# Mutating an antibody Fv against a viral tail protein

The target was a tail protein from a viral metagenome: MGKINVAHPDLVGGAVTALHSHAGGGGGLVSYYAESPGDDSSNSTSWQTKLSLLVEEAGDYLVQWTYELRGSSTTYHRRSRVVHASFGETELANAQMEPRDNAPVEWMACSGFRKVALAVNDTIRIDYCSENATGTAYIRYAAICIIKL

The starting Fv, with its heavy chain (HC) and light chain (LC) each numbered sequentially: VH: EVQLQESGPSLVKPSQTLSLTCSVTGDSISSDLRSWIRKFPGNKLEYMGYIYLPSQTYYHPSLKSRISITRDTSKNQHYLQLSSVTTEDTATYYCANNAFLYWGEGTLVTVSA VL: DIVLTQSPATLSVTPGDSVSLSCRASQSIGKYLHWYQQKSHESPRLLIKYADELQSGIPSRFSGSGSGTDFTLSINSVETEDFGMYFCQQGGAGSLTFGGGTKLEIK

All structures and binding effects here were computed, and would need experiments to confirm them.

## Step 1: HC P54Y and HC A99G

HC P54Y with HC A99G was expected to enhance affinity, and the pair became the running best. In CDR-H3, HC Ala99 had rested against target Ser86 and Phe87, whereas glycine formed a backbone-to-backbone hydrogen bond with Ser86. Removing the methyl group may have let the main chain approach more closely. Neither residue at HC 54 made a lasting contact, though its contribution could not be separated out.

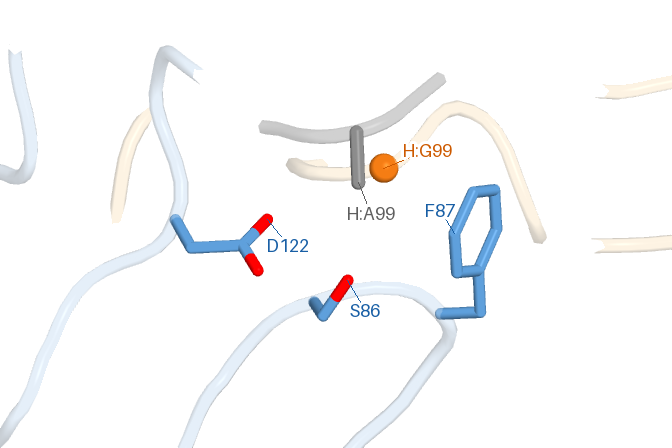
HC A99G beside target Ser86, Phe87 and Asp122, with the old side chain in gray, the new in orange and target residues in blue. In every panel, a dashed line is a polar contact in that particular model; the description keeps to bonds found in a majority of the models.

## Step 2: HC S31R and LC Y32I

With HC S31R and LC Y32I, the modelled interaction got weaker, so both were dropped. HC Ser31 had touched target Arg125, and arginine placed a like charge beside it. In CDR-L1, LC Tyr32 had covered target Ala58, Gly59, Leu118 and Ala119 while hydrogen bonding to the backbone of Gly59 and Asp60. Isoleucine, lacking both ring and hydroxyl, reached only Ala58 and Ala119. Either mutation could have contributed.

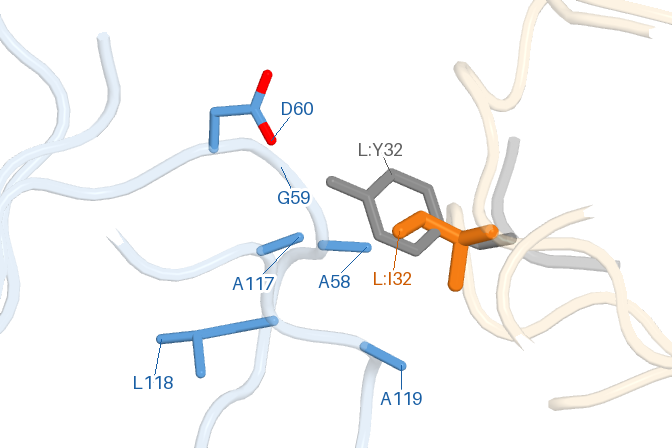
LC Y32I with target Ala58, Gly59, Asp60, Leu118 and Ala119.

## Step 3: HC Y50N

HC Y50N scored below the running best and was discarded. This CDR-H2 tyrosine had lain against target Leu54 and Asn121, but asparagine only grazed Asn121. As the sole mutation, it suggested that the ring's reach and broad surface mattered here.

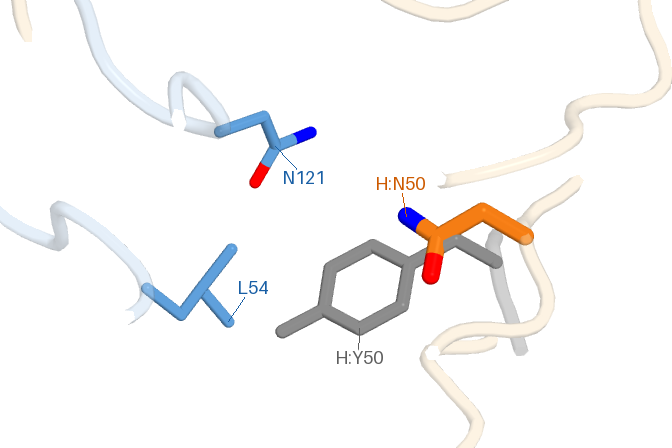
HC Y50N with target Leu54 and Asn121.

## Step 4: HC S31L

HC S31L was predicted to be tolerated, without a gain, and serine stayed. In CDR-H1, its packing against target Arg125 gave way to a hydrogen bond from the leucine's backbone. That bond did not involve the larger hydrophobic side chain, which apparently added little.

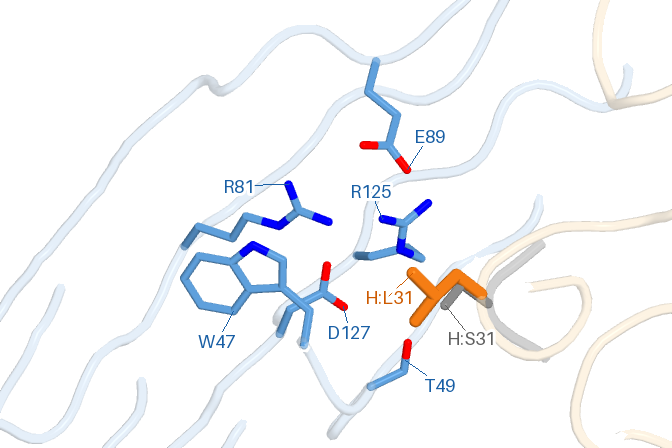
HC S31L near target Thr49, Arg81 and Arg125.

## Step 5: HC L101T and LC G91R

Combining HC L101T with LC G91R left predicted affinity about the same, and neither was kept. HC Thr101 preserved leucine's contact with target Phe87 and hydrogen bonded to its backbone. In CDR-L3, LC Arg91 retained the main-chain bond to target Val120, bonded further to that backbone and formed a salt bridge with Asp122. However, hydrogen bonds from HC Asn98 to target Ala85 and from LC Tyr50 to target Asp122 disappeared, perhaps cancelling the gains.

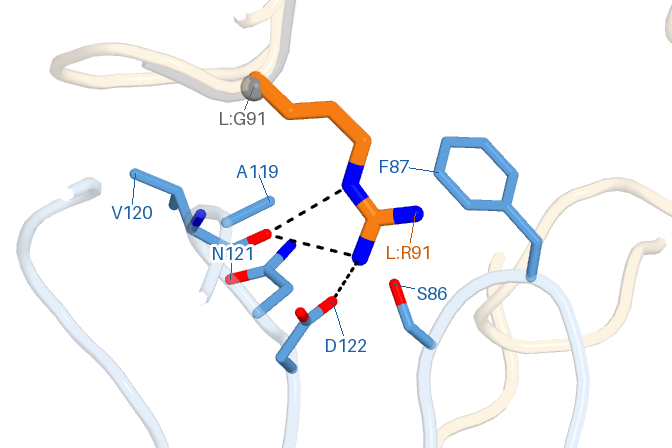
LC G91R with target Val120, Asn121 and Asp122.

## Step 6: HC L101E and LC Y32I

HC L101E with LC Y32I was predicted to be severely damaging, and the running best stood. The complex could not be modelled reliably, leaving the new contacts unknown. HC Leu101 had leaned on target Phe87, a poor partner for a charged glutamate, and the LC Tyr32 ring and hydroxyl were again missing. Both were plausible causes.

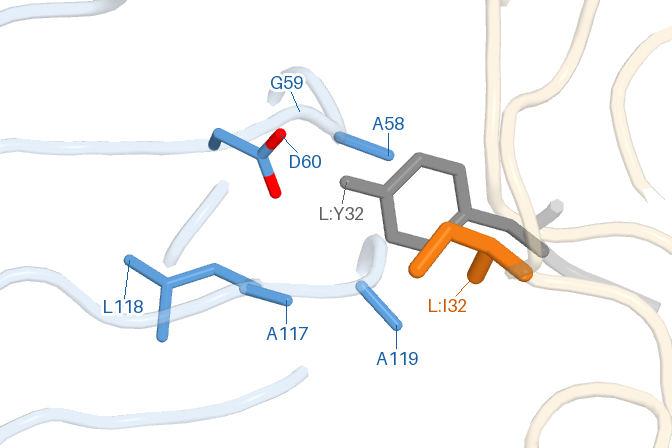
LC Y32I shown with target Ala58, Gly59, Leu118 and Ala119.

## Step 7: HC Q56M and HC G99I

The modelled interface with HC Q56M and HC G99I deteriorated sharply, so the pair was rejected. HC Gln56 had only brushed target Leu54, and methionine found no stable partner. HC Ile99 touched target Ser86, Phe87 and Asn121 but lacked glycine's backbone bond to Ser86, while HC Ser31 lost contact with target Arg125. A bulky, beta-branched residue may have displaced CDR-H3, although the methionine could not be cleared of blame.

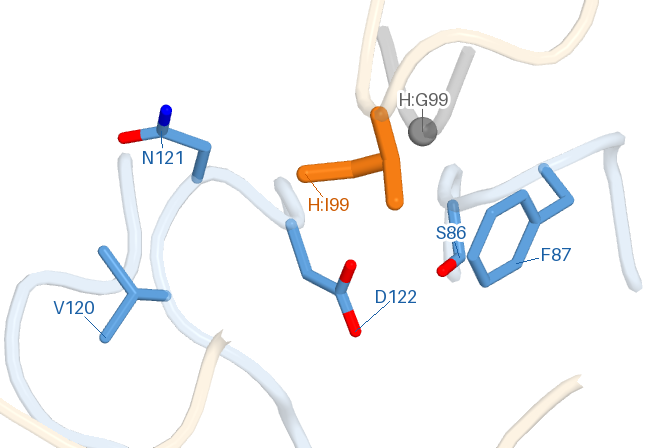
HC G99I with target Ser86, Phe87 and Asn121.

## Step 8: HC L101T and LC G91A

HC L101T and LC G91A together scored about level with the running best and were not adopted. HC Thr101 still met target Phe87, and LC Ala91 kept the backbone bond to target Val120. A new main-chain bond joined LC Gly92 to target Ala58, but HC Asn98 lost its bond to target Ala85, seemingly an even trade.

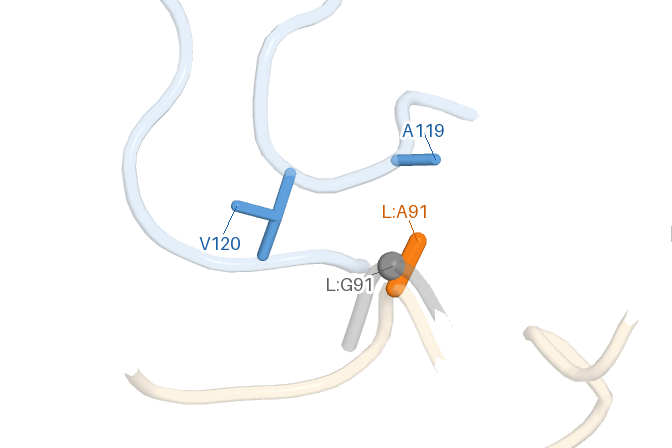
LC G91A with target Ala119 and Val120.

## Step 9: HC N98Q

HC N98Q was predicted to be advantageous and joined the running best. The CDR-H3 asparagine had hydrogen bonded to the backbone of target Ala85 and Asn121. Glutamine kept those bonds, packed against Ala85 and added a hydrogen bond to Thr123. Its extra methylene probably gave the same amide chemistry a more useful reach.

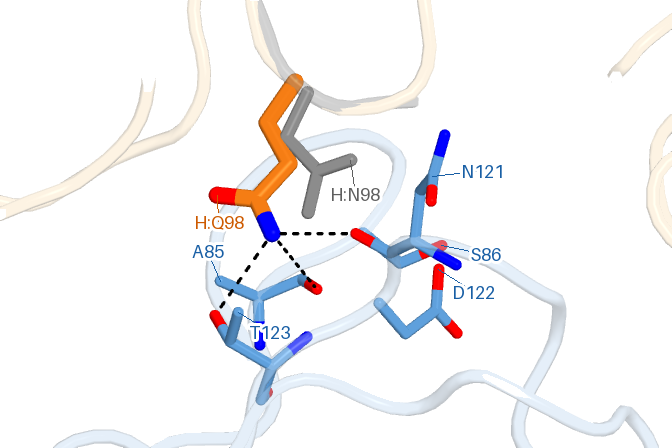
HC N98Q with target Ala85, Asn121 and Thr123.

## Step 10: HC L33G and HC Y54N

HC L33G plus HC Y54N was expected to reduce affinity greatly, and both were abandoned. No dependable binding geometry emerged. In the running best, HC Leu33 had contacted target Asn121, and HC Tyr54 had by then settled against target Leu11. Shrinking both side chains presumably removed that support, and glycine may also have loosened CDR-H1.

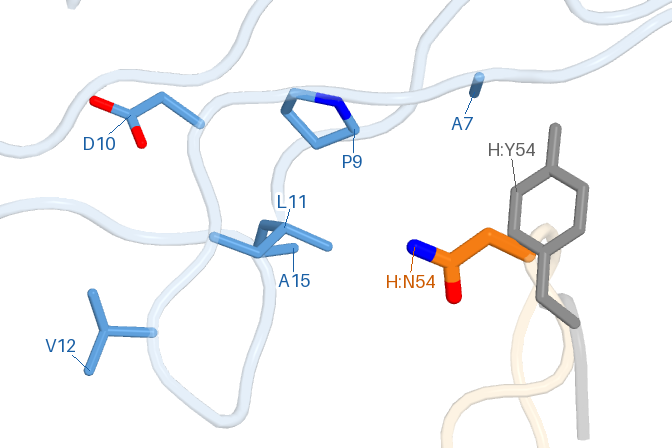
HC Y54N with target Pro9, Asp10 and Leu11.

## Step 11: HC Y52W and HC G99N

With HC Y52W and HC G99N, the modelled interaction held steady, and the running best was unchanged. HC Trp52 gave up tyrosine's hydrogen bond to target Ser52 but spread over Ser52, Leu53, Leu54 and Thr123. HC Gly99 had by then only skimmed target Ser86 and Phe87; asparagine packed against both and bonded to Asp122. Further contacts appeared elsewhere, including a bond from HC Tyr47 to target Asn121. The contacts did not explain the lack of gain, but glycine was evidently not essential at HC 99.

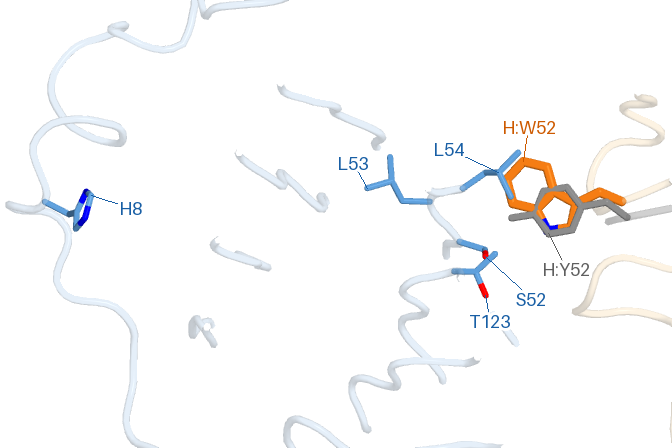
HC Y52W with target Ser52, Leu53, Leu54 and Thr123.

## Step 12: LC D52S and LC G91S

LC D52S and LC G91S improved the modelled interface and were carried forward. Neither residue at LC 52, in CDR-L2, held a steady target contact, and LC Ser91 made the same backbone bond to target Val120 as glycine. The differences lay elsewhere: HC Tyr50 regained contact with target Leu54, and LC Tyr32 bonded to the backbone of target Leu118. The benefit may therefore have been indirect, and could not be assigned to either serine alone.

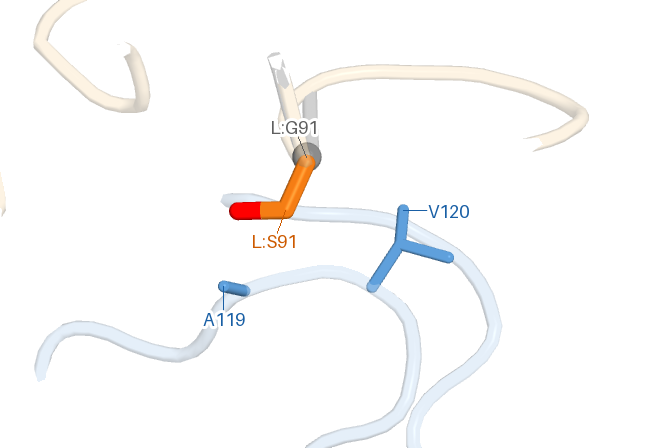
LC G91S with target Ala119 and Val120.

## Step 13: HC S55G and LC G94N

HC S55G with LC G94N was predicted to be neutral and was not retained. HC 55 had no consistent partner before or after. LC Gly94 had scarcely reached target Val120, whereas asparagine lay against it and hydrogen bonded to Asn121. Elsewhere, HC Leu33 and HC Tyr52 gained contacts with target Leu54, and HC Ser31 exchanged its bond to target Thr49 for one to Arg125. Again, added contacts brought no computed advantage.

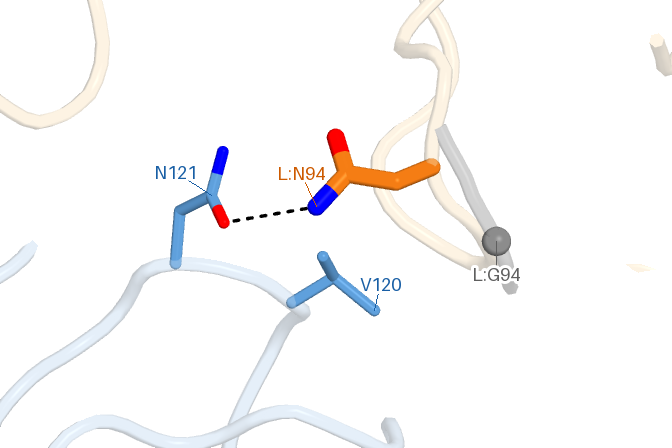
LC G94N with target Val120 and Asn121.

## Step 14: HC S31R and HC L53F

HC S31R and HC L53F scored on a par with the running best, which stayed in place. HC Arg31 lost serine's hydrogen bond to target Thr49 and, though still touching Arg125, sat near the positive charges of Arg81 and Arg125. HC Phe53 rested on target Thr49 and Ser52, which leucine had hardly reached, possibly offsetting the repulsion. Tolerance of arginine here hinted that LC Y32I had been the larger problem in step 2.

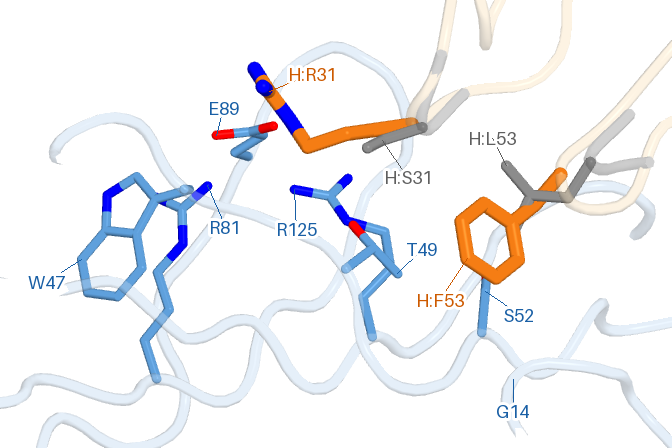
HC S31R and HC L53F with target Thr49, Ser52, Arg81 and Arg125.

## The overall best design

The design from step 12 scored far above the start. It carried HC P54Y, HC N98Q, HC A99G, LC D52S and LC G91S, and its interface was predicted with confidence.

Its sequence was: VH: EVQLQESGPSLVKPSQTLSLTCSVTGDSISSDLRSWIRKFPGNKLEYMGYIYLYSQTYYHPSLKSRISITRDTSKNQHYLQLSSVTTEDTATYYCANQGFLYWGEGTLVTVSA VL: DIVLTQSPATLSVTPGDSVSLSCRASQSIGKYLHWYQQKSHESPRLLIKYASELQSGIPSRFSGSGSGTDFTLSINSVETEDFGMYFCQQSGAGSLTFGGGTKLEIK

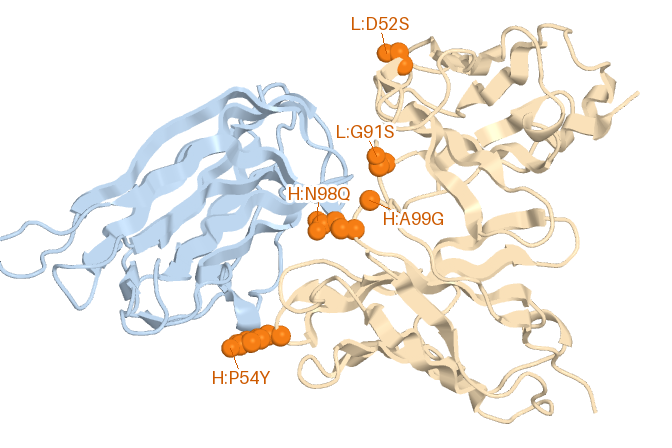
The whole final complex, with the target in pale blue, the binder in pale orange and side chains that differ from the start as orange spheres.

## What this target wanted from a binder

The predictions favored aromatic side chains against the target's strands: HC Tyr50 on Leu54 and Asn121, HC Tyr52 on Ser52, Leu54 and Thr123, and LC Tyr32 around Gly59 and Leu118, where it also bonded to the backbone. LC His34, Leu46, Lys49 and Tyr50 surrounded target Phe87. HC Leu33 and Tyr47 met target Asn121, and LC Leu96 met target Val120.

In CDR-H3, the clearest preference was for glutamine's longer amide at HC 98. Glycine at HC 99 and serine at LC 91 each belonged to a favorable pair, although LC 91 bonded to target Val120 through its backbone with every side chain tried.

The predictions argued against replacing the HC Tyr50 ring with a short polar group. Less certainly, since these came in pairs, they disfavored isoleucine at LC 32 or HC 99, a negative charge at HC 101 beside target Phe87, and trimming HC 33 and HC 54 together. Above all, they favored keeping the aromatic contacts and the hydrogen bonds to the target's backbone over simply adding contacts.